The target is a transcriptional regulator from Ralstonia mannitolilytica.

Target sequence (residues cited without a prefix): MVDFMRRITSLLSIEQQCLMFGKQCFMLVSMSKVDPQALEAIREAVEKVGGPSSLARLLMITPQMVTQWISEDEKRRRPVAAIHCPSIESATGISRKRLRPADWQRLWPELQEREGAAA

Starting antibody Fv (heavy chain H: and light chain L:, each numbered sequentially): VH: QVQLQESGPGLVKPSQTLSLTCSFSGFSLDDSFFRAGWIRQPSGKGLEWLAHISWDDGKNYNPSLKSRLTISKDTSKNQVSLKITSVTAADTAVYFCARMGYASFYPKDWGQGTLVTVSS VL: DIQMTQSTSSLSASVGDRVTITCRASQDISNGVSWYQQKPGKAVKLLIYYASKLQSGVPSRFSGSGSGTDYTLTISSLQQEDFATYFCLQYSKKPLTFGQGTKLEIK

Here is the predicted structure of the unmutated complex.
């Protein structure tokens, strides 16, 4: 039971996990809100390019998808899709690490090898 | 080039409703993801944010004034309007409209302002 | 509500001077600050957004810096047209709140 549930939860989004486990993920849903840093990052990116329609054109997606990323309504708000983060960084200079602060190490492990010690 | 022009009554009597209109040019409210809002500045005092409205009719009001404020839009006229009910001398100010950020709420483009005086 | 404090209400400077104007927030605003120039009879002009980003068309002598609760607008070499009142605004949390303004005067 526990091992099966652990394997299933690793394959599901936070919302899917909440639906599967009922009340137990009520705290998890609250903790899975879009990171405020990530929200500020995508909002800055949208402002730099001149609006949701402009960013949507650059990414070849719908403006409605972009408006979900910046939504004032937490229930409608969605995290920036990982597949678009490199293109957003390239177009705006906004780091994909800021867009995905919780999981960029897993998504782009090559970014972890960086800095030699300065001194 | 975005331009904003405030239009207001100039003089309003106490207890009446103050109505303001902001007209946009060089920018269409009908086919954009706009935000627009109102800021005021009483004589010799600081700026005070009043309200803003989004393209999807989302509205936000300064809580200290919320019971008296109504913001609205008319995209066919390219206008945003503000009403303030039950005005007093404390509502005497220069009123500015502004185009806000698409994703953040800082004013980007401002009108020149219109003076409204509340006096008997 | 987040209070924004510009402790200097008036500042005298000469053309060519480096001028700094500081704004302090009552709590962390995570770079959600913008800076404005106000002159009598003219539309208010956005200078800086996101603490340090220069608005298009604003001269490069203007810059912004800071983090957390403390933010600074700098004019690196003051020009005649820069004599005006300068305001900060926080937009990290509603309600939006402005600093009291700093009037920059010739002397």
């Amino acid at each position: 039971m526990v091992d099966f549930m652990r394997r299933i939860t690793s394959l599901l989004s936070i919302e899917q996990q909440c639906l599967m486990f009922g009340k137990q993920c009520f705290m998890l849903v609250s903790m899975s809100k879009v990171d405020p840093q990530a929200l500020e990052a995508i909002r800055e990116a949208v402002e730099k390019v001149g609006g949701p329609s402009s960013l949507a054109r650059l990414l070849m997606i719908t403006p409605q998808m972009v408006t979900q990323w910046i939504s004032e309504d937490e229930k409608r708000r969605r995290p920036v899709a990982a597949i678009h983060c490199p293109s957003i960084e390239s177009a705006t200079g906004i780091s994909r690490k800021r867009l995905r602060p919780a999981d960029w190490q897993r998504l782009w492990p090559e970014l972890q090898e960086r800095e030699g010690a300065a001194a | 080039q975005v331009q904003l022009q405030e239009s207001g009554p100039g003089l309003v009597k106490p207890s009446q409703t103050l109505s303001l209109t902001c007209s946009f040019s060089g920018f269409s409210l009908d086919d954009s993801f706009f935000r627009a809002g109102w800021i005021r500045q009483p004589s010799g005092k600081g700026l005070e944010w009043l309200a803003h409205i989004s393209w999807d009719d989302g509205k936000n009001y300064n809580p200290s004034l919320k019971s008296r404020l109504t913001i609205s839009k008319d995209t066919s006229k390219n206008q945003v309007s503000l009403k303030i009910t039950s005005v007093t001398a404390a509502d005497t100010a220069v009123y500015f409209c502004a185009r806000m950020g698409y994703a953040s709420f800082y004013p980007k483009d401002w009108g020149q302002g219109t003076l409204v005086t509340v006096s008997s | 509500d987040i209070q924004m404090t510009q402790s200097t209400s008036s500042l005298s400077a000469s053309v060519g001077d480096r001028v700094t104007i500081t704004c302090r927030a009552s709590q962390d605003i995570s770079n959600g600050v913008s800076w404005y120039q106000q002159k009598p009879g003219k539309a208010v002009k956005l200078l800086i957004y996101y603490a340090s980003k220069l608005q298009s068309g604003v001269p490069s002598r203007f810059s912004g810096s800071g983090s957390g609760t403390d933010y600074t607008l700098t004019i690196s070499s003051l020009q005649q047209e820069d004599f005006a009142t300068y305001f900060c605004l926080q937009y990290s949390k509603k309600p939006l709140t402005f600093g009291q303004g700093t009037k920059l005067e010739i002397k």

Every structure and every effect on binding described here comes from computation, not from measurement.

## Mutant 1

With H:Phe33→Tyr + H:Ser104→Gln, the modelled interface improves over the starting design. H:Phe33, in CDR-H1, rests against Pro52, Pro63 and Thr67. Tyrosine keeps that packing, extends it to Ser53 and adds a hydrogen bond to Gln64, as suits a ring with a polar tip on a largely nonpolar patch with a polar edge. In CDR-H3, H:Ser104 only grazes Arg43 and Glu47, whereas the longer glutamine lies against Arg43. Either substitution could supply the gain, and both enter the running best.

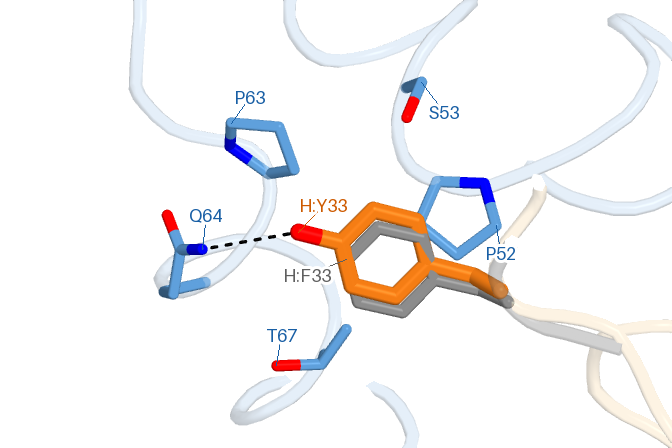
H:Phe33→Tyr beside Pro52, Ser53, Pro63, Gln64 and Thr67, with the old side chain gray, the new one orange and target residues blue. In every panel, a dashed line is a polar contact in that particular model; only those that persist from model to model count as bonds in the text.

## Mutant 2

L:Tyr50→Lys is predicted to be severely damaging. This CDR-L2 tyrosine packs against Glu40, and with lysine the complex has no reliable pose. A positive charge might seem suited to an acidic neighbour, but the result suggests that a flexible cation cannot replace the tyrosine's broad, flat surface. L:Tyr50 stays.

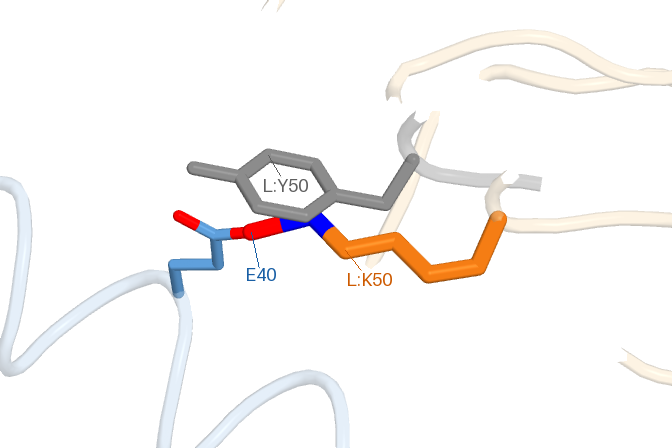
L:Tyr50→Lys next to Glu40.

## Mutant 3

H:Ser32→Leu + L:Lys53→Arg ranks lower than the running best. Position H:32, in CDR-H1, makes no lasting contact with either side chain. In CDR-L2, L:Lys53 sits near Arg98 and the arginine near Lys48, so one like-charge neighbour is exchanged for another. These contacts do not clearly explain the decline, and neither substitution is kept.

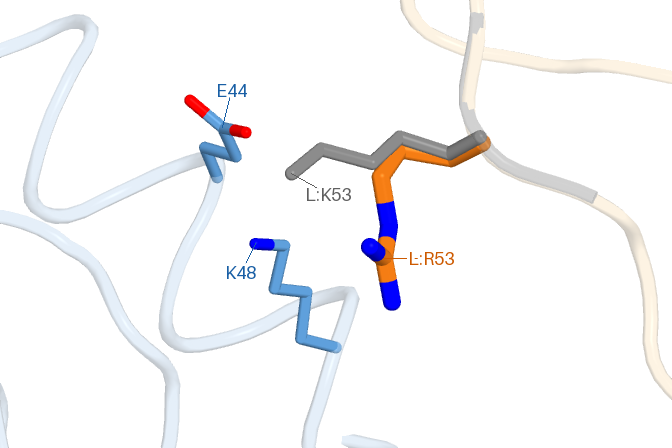
L:Lys53→Arg near Glu44 and Lys48, with the old binder laid onto the new pose.

## Mutant 4

Predicted affinity falls sharply with H:Tyr33→Phe + H:Tyr102→Leu + H:Phe105→Leu + L:Tyr50→Phe. No dependable pose remains. Beforehand, H:Tyr33 bonds to Gln64 and L:Tyr50 packs against Glu40. In CDR-H3, H:Tyr102 covers Gly50, Gly51 and Pro52 while its backbone bonds to Glu47, and H:Phe105 leans on Glu72. The mutant strips away several hydroxyls and rings at once, so the cost cannot be traced to one position. The running best is unchanged.

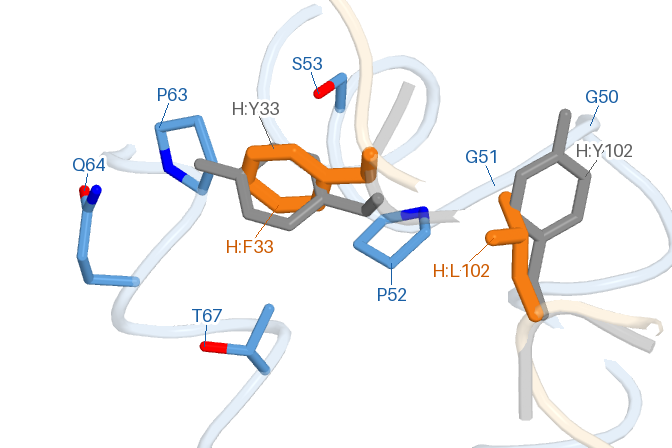
H:Tyr102→Leu and H:Tyr33→Phe with Gly50, Gly51, Pro52, Ser53, Pro63, Gln64 and Thr67.

## Mutant 5

H:Asn60→Ser + H:Phe105→Ser is predicted to be advantageous. At H:105, a ring pressed against Glu72 gives way to a hydroxyl that hydrogen-bonds to it, plausibly a better partner for a carboxylate. Position H:60, in CDR-H2, has no persistent contact before or after in this comparison, although it bonds to Glu72 in later models and may contribute. The pair is carried forward, despite the loss of a backbone hydrogen bond from H:Ala103 to Arg43.

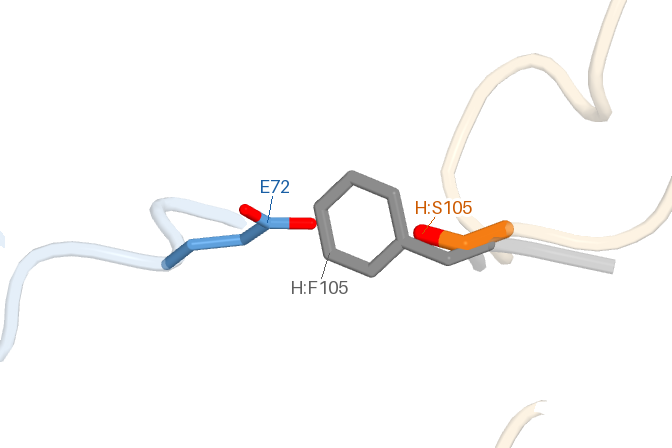
H:Phe105→Ser beside Glu72.

## Mutant 6

Under H:Asp31→Phe + H:Tyr33→Phe + H:Lys108→Pro + L:Tyr50→Trp, the modelled interface deteriorates greatly. H:Phe33 still packs but cannot hydrogen-bond to Gln64. Proline removes the faint contact of H:Lys108 with Glu47, and both H:Gln104 and H:Tyr106 lose hydrogen bonds to that glutamate, perhaps because CDR-H3 is reshaped. Position H:31 stays clear of the target. Tryptophan packs more fully against Glu40 and Glu44 than L:Tyr50 does, but this does not rescue the set, which is dropped.

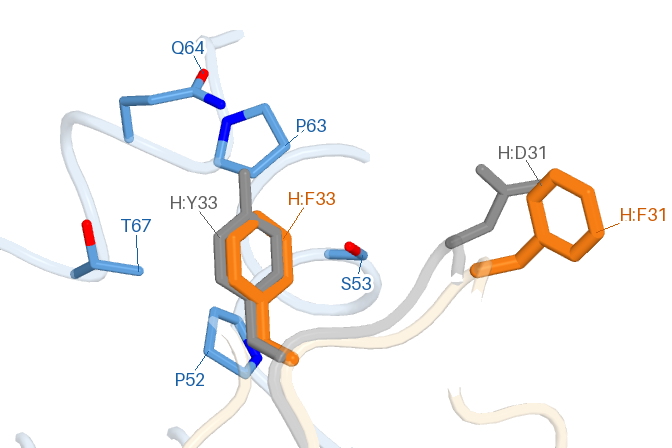
H:Tyr33→Phe and H:Asp31→Phe, shown with Pro52, Ser53, Pro63, Gln64 and Thr67.

## Mutant 7

H:Tyr33→Gly + H:Gln104→His ranks far lower. The complex can no longer be placed with confidence. Glycine removes the whole side chain that spans Pro52, Pro63 and Thr67 and reaches Gln64. H:Gln104 bonds to Glu47 through its backbone, which histidine could in principle still do, so the missing ring is the likelier cause, though it is not tested alone. Neither substitution is retained.

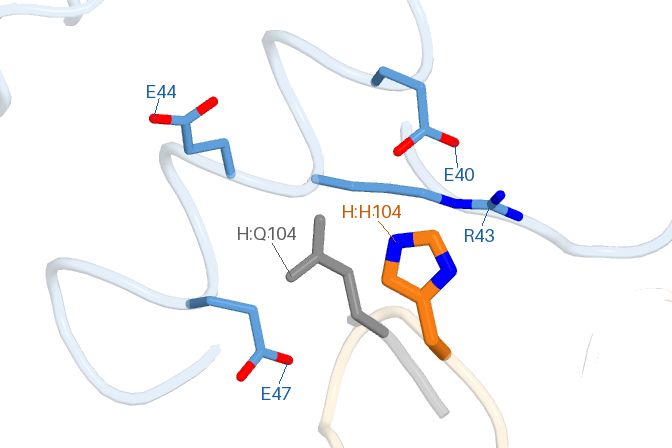
H:Gln104→His with Glu40, Arg43, Glu44 and Glu47.

## Mutant 8

The pair H:Tyr33→Arg + H:Gly101→Ala is predicted to be very harmful. Again no trustworthy pose emerges. Arginine offers length and hydrogen-bond donors, but is probably a poor substitute for a ring against Pro52 and Pro63. H:Gly101 only brushes Glu47, yet an added methyl could crowd or bend CDR-H3. Both original residues stay.

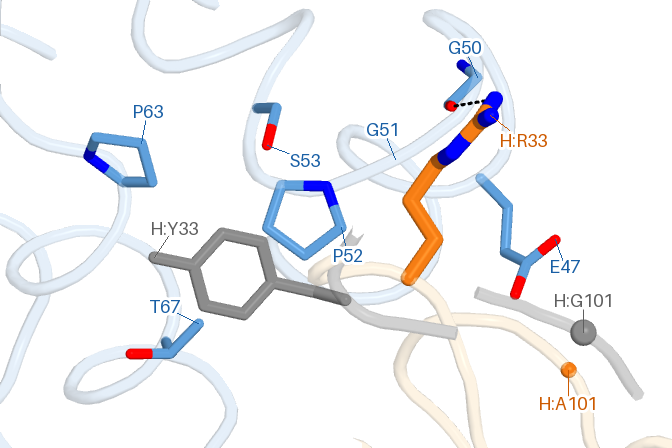
H:Tyr33→Arg and H:Gly101→Ala with Glu47, Gly50, Gly51, Pro52, Ser53, Pro63 and Thr67.

## Mutant 9

Predicted affinity rises with L:Asn31→Gly + L:Tyr49→His + L:Lys53→Arg + L:Ser92→Lys. Two positions that had no stable contact now form salt bridges: L:Lys92, in CDR-L3, with Glu40, and L:Arg53 with Glu44. The arginine also packs against Lys48, despite their like charges. Position L:31 remains out of contact, and framework position L:49 skims Glu47 with either ring.

Charge pairing along this acidic helix face is a reasonable explanation. However, L:Arg53 was also part of the lower-ranked mutant 3, so it cannot be called helpful by itself. All four substitutions join the running best.

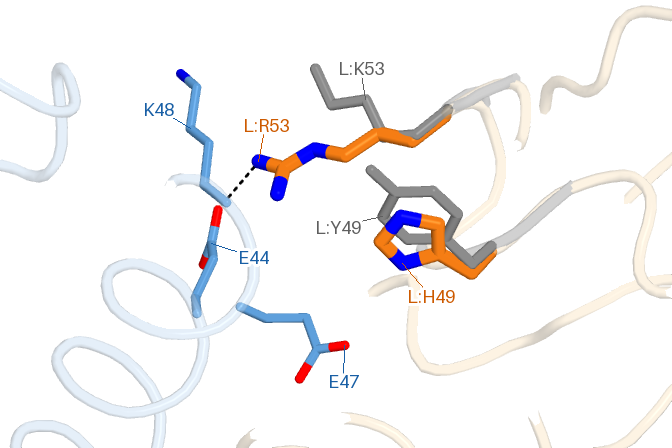
L:Lys53→Arg and L:Tyr49→His near Glu44, Glu47 and Lys48, with the old binder laid onto the new pose.

## Mutant 10

H:Ala103→Ser + L:Gly32→Tyr is predicted to be damaging. H:Ala103 nestles among Arg43, Val46 and Ile70, with its backbone bonded to Glu47. Serine keeps only the packing against Arg43 and Ile70, and its hydroxyl may be ill suited to this largely nonpolar niche.

In CDR-L1, where glycine made no contact, L:Tyr32 hydrogen-bonds to Glu40 and Arg43. H:Tyr102 gains a bond to the Gly50 backbone and H:Gln104 one to Arg43. But H:Gln104 lets go of Glu47 and H:Tyr106 stops packing against it, so the new contacts seem not to repay a looser hold on that glutamate. The pair is set aside.

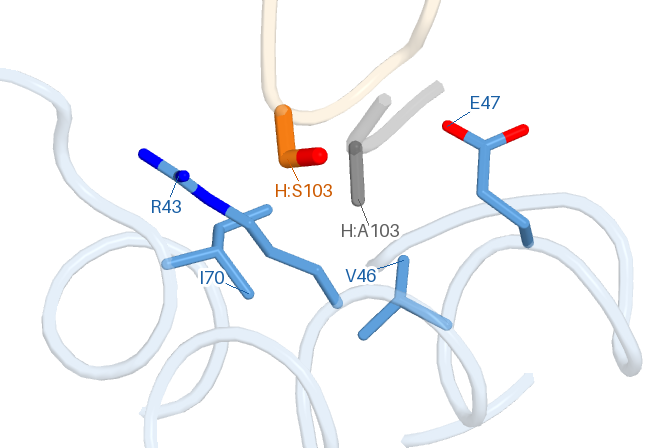
H:Ala103→Ser among Arg43, Val46, Glu47 and Ile70.

## Mutant 11

The modelled interface deteriorates markedly with H:Tyr33→Phe + H:Gln104→Ser. This reverses mutant 1. Phenylalanine keeps the packing against Pro52, Pro63 and Thr67 but loses the bond to Gln64, while serine keeps the Glu47 contacts but no longer reaches Arg43. Hydrogen bonds gained from H:Ala103 to Arg43 and from H:Ser105 to Glu72 do not compensate. The result supports keeping H:Tyr33 and H:Gln104, still without separating their contributions.

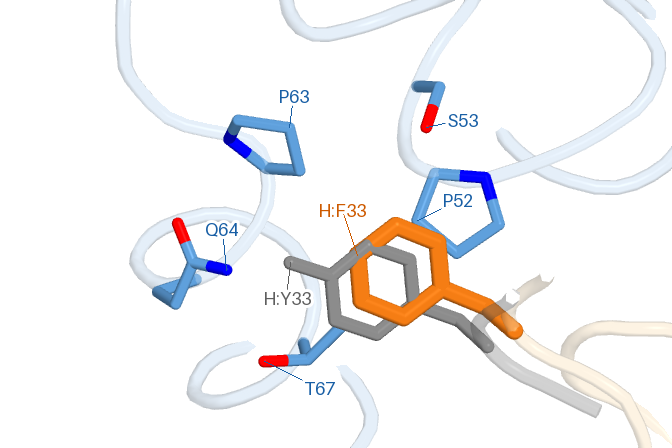
H:Tyr33→Phe beside Pro52, Ser53, Pro63, Gln64 and Thr67.

## Mutant 12

H:Asp56→Arg + H:Ser60→Asn + H:Tyr102→His + L:Tyr50→Ser ranks much lower. H:Asp56, in CDR-H2, forms a salt bridge with Arg76 and a hydrogen bond to Ser71. Arginine gives up both, instead touching Gln64 and making a backbone bond to Arg76. Serine at L:50 loses the tyrosine's packing and hydrogen bond with Glu44. The L:Arg53 bridge to Glu44 and the packing of H:Trp55 against Thr67 also disappear, though H:Asp57 picks up bonds to Ser71 and Glu72.

H:Asn60 preserves a bond to Glu72, and H:His102 keeps the tyrosine's contacts with Glu47, Gly50 and Gly51. Suspicion therefore falls mainly on the charge reversal and the lost L:50 ring. Nothing is carried forward.

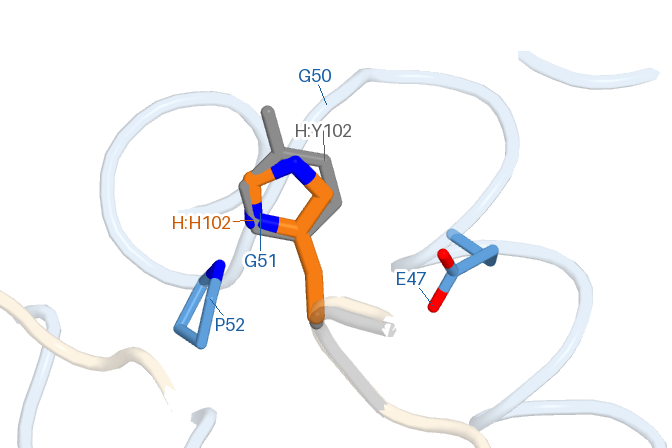
H:Tyr102→His with Glu47, Gly50, Gly51 and Pro52.

## Mutant 13

With H:Arg35→Lys + H:Tyr102→Ile + H:Tyr106→Arg + L:Val33→Leu, predicted affinity falls steeply. Lysine preserves the CDR-H1 salt bridge to Glu72, and L:33 stays away from the target. Arginine at H:106 trades packing and a hydrogen bond with Glu47 for a salt bridge. Isoleucine at H:102 touches only Pro52, giving up the contacts with Glu47, Gly50 and Gly51, so a branched side chain may lie less well than a flat ring over these glycines. H:Tyr33 also loses its bond to Gln64, and H:Ala103 its packing against Ile70. The running best stands.

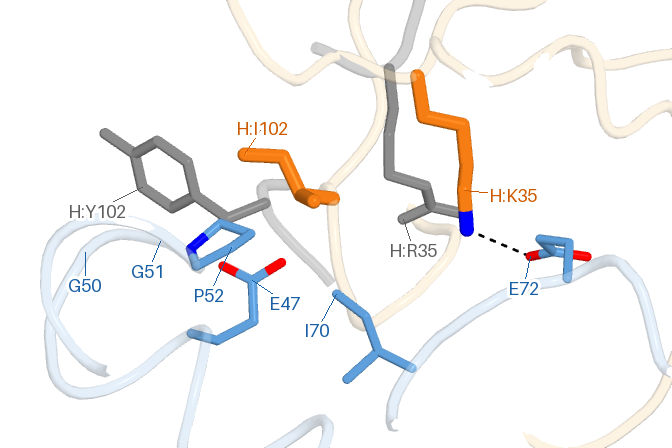
H:Tyr102→Ile and H:Arg35→Lys with Glu47, Gly50, Gly51, Pro52, Ile70 and Glu72.

## Mutant 14

On its own, H:Tyr106→Arg is predicted to be harmful. The salt bridge to Glu47 again replaces the tyrosine's hydrogen bond and packing. Nearby, H:Tyr102 shifts its packing from Glu47 to Pro52, and H:Gln104 leaves Arg43. Glu47 appears better served by a ring with a hydroxyl than by an opposite charge. The penalty is milder than in mutant 13, suggesting that the other substitutions there add to the cost. H:Tyr106 is retained.

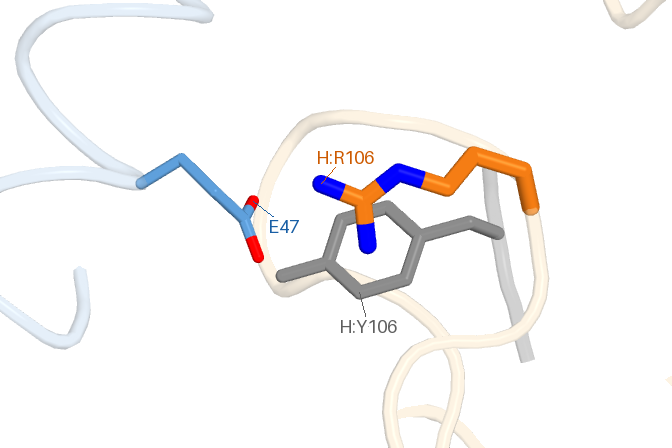
H:Tyr106→Arg next to Glu47.

## Mutant 15

H:His52→Arg + H:Ala103→Glu + H:Ser105→Arg + L:Tyr50→His is predicted to be highly damaging. The model finds no convincing pose. Glutamate brings bulk and charge to the alanine's niche by Val46 and Ile70, close to the like-charged Glu47. The arginines may crowd Glu72, which H:His52 hydrogen-bonds to, H:Ser105 lightly touches and H:Arg35 already pairs with. Histidine displaces the tyrosine that holds Glu44. Any of these could be responsible, and all are discarded.

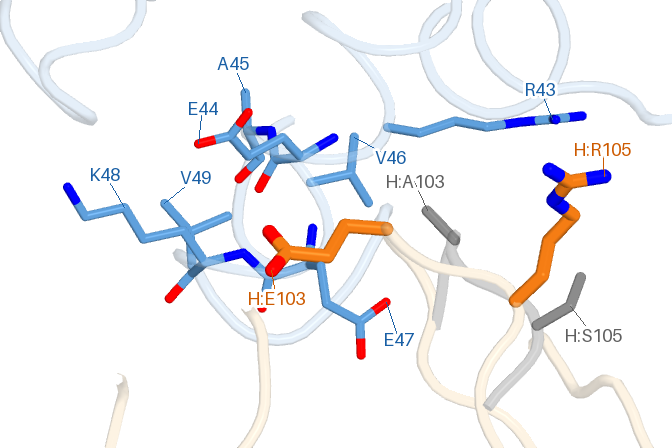
H:Ala103→Glu and H:Ser105→Arg beside the target stretch from Arg43 to Val49, with the mutant laid onto the earlier design's pose.

## Mutant 16

The single substitution H:Pro107→Leu is predicted to be helpful. Neither side chain makes steady contact with the target, and the only contact change is that H:Tyr102 packs against Pro52 instead of Glu47. The same shift occurs in the lower-ranked mutant 14, so it does not explain the gain. Releasing the proline's backbone constraint may let CDR-H3 settle more favourably. H:Leu107 is adopted into the running best.

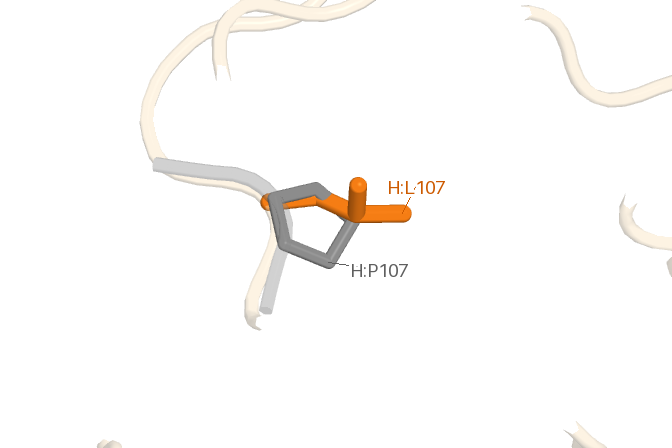
H:Pro107→Leu, with no target residue close enough to be drawn.

## Mutant 17

H:Tyr106→Pro + L:Lys92→Arg ranks far below the running best. No credible pose is left. Proline removes the ring and hydroxyl that engage Glu47 and restricts the loop backbone. Arginine retains the charge with which L:Lys92 pairs with Glu40, so the proline is the more probable cause, in line with mutant 14 but not isolated here. Neither is kept.

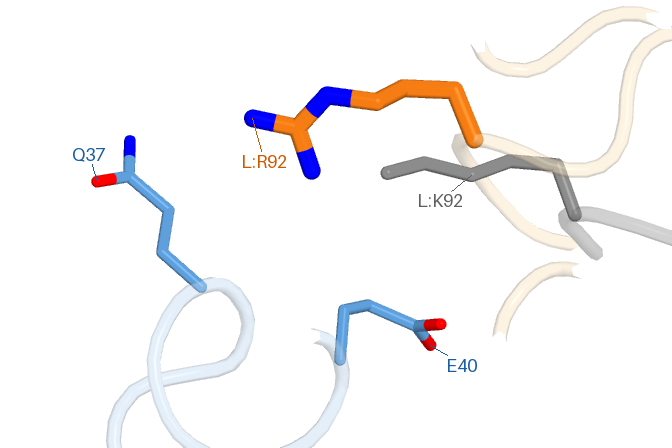
L:Lys92→Arg near Gln37 and Glu40.

## What the predictions favor

The best design overall is mutant 16, which ranks far above the start and has a confidently modelled interface. It carries H:Phe33→Tyr + H:Asn60→Ser + H:Ser104→Gln + H:Phe105→Ser + H:Pro107→Leu + L:Asn31→Gly + L:Tyr49→His + L:Lys53→Arg + L:Ser92→Lys.

Final sequence: VH: QVQLQESGPGLVKPSQTLSLTCSFSGFSLDDSYFRAGWIRQPSGKGLEWLAHISWDDGKSYNPSLKSRLTISKDTSKNQVSLKITSVTAADTAVYFCARMGYAQSYLKDWGQGTLVTVSS VL: DIQMTQSTSSLSASVGDRVTITCRASQDISGGVSWYQQKPGKAVKLLIHYASRLQSGVPSRFSGSGSGTDYTLTISSLQQEDFATYFCLQYKKKPLTFGQGTKLEIK

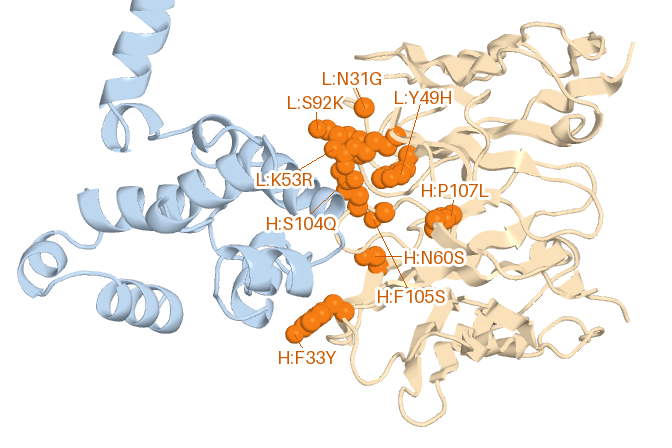
The whole final complex, with the target pale blue, the binder pale orange and side chains that differ from the start as orange spheres.

The predictions favor a CDR-H3 that wraps around Glu47, with backbone hydrogen bonds from H:Tyr102, H:Ala103 and H:Gln104 and a tyrosine at H:106. They point to a flat ring at H:102 over Gly50, Gly51 and Pro52, a small nonpolar side chain at H:103 against Val46 and Ile70, and no proline at H:107. The neighbouring patch suits aromatics: H:Tyr33 covers Pro52, Pro63 and Thr67 and bonds to Gln64, while H:Trp55 also packs against Thr67.

Polar partners surround this core. Glu72 is held by H:Arg35, H:His52 and L:Lys94, with a small polar residue apparently suiting H:105 nearby. Arg76 pairs with H:Asp56, Glu40 with L:Lys92, and Glu44 with L:Tyr50. L:Arg53 is less certain, since in the final model it lies against Lys48 without its bridge to Glu44.

The clearest things to avoid, each tested alone, are lysine for L:Tyr50 and arginine for H:Tyr106: even beside a glutamate, tyrosine is predicted to do better than these cations. Evidence from combined substitutions also argues against replacing H:Tyr33, putting a polar or larger residue at H:103, reversing the charge at H:56, or introducing proline at H:106 or H:108.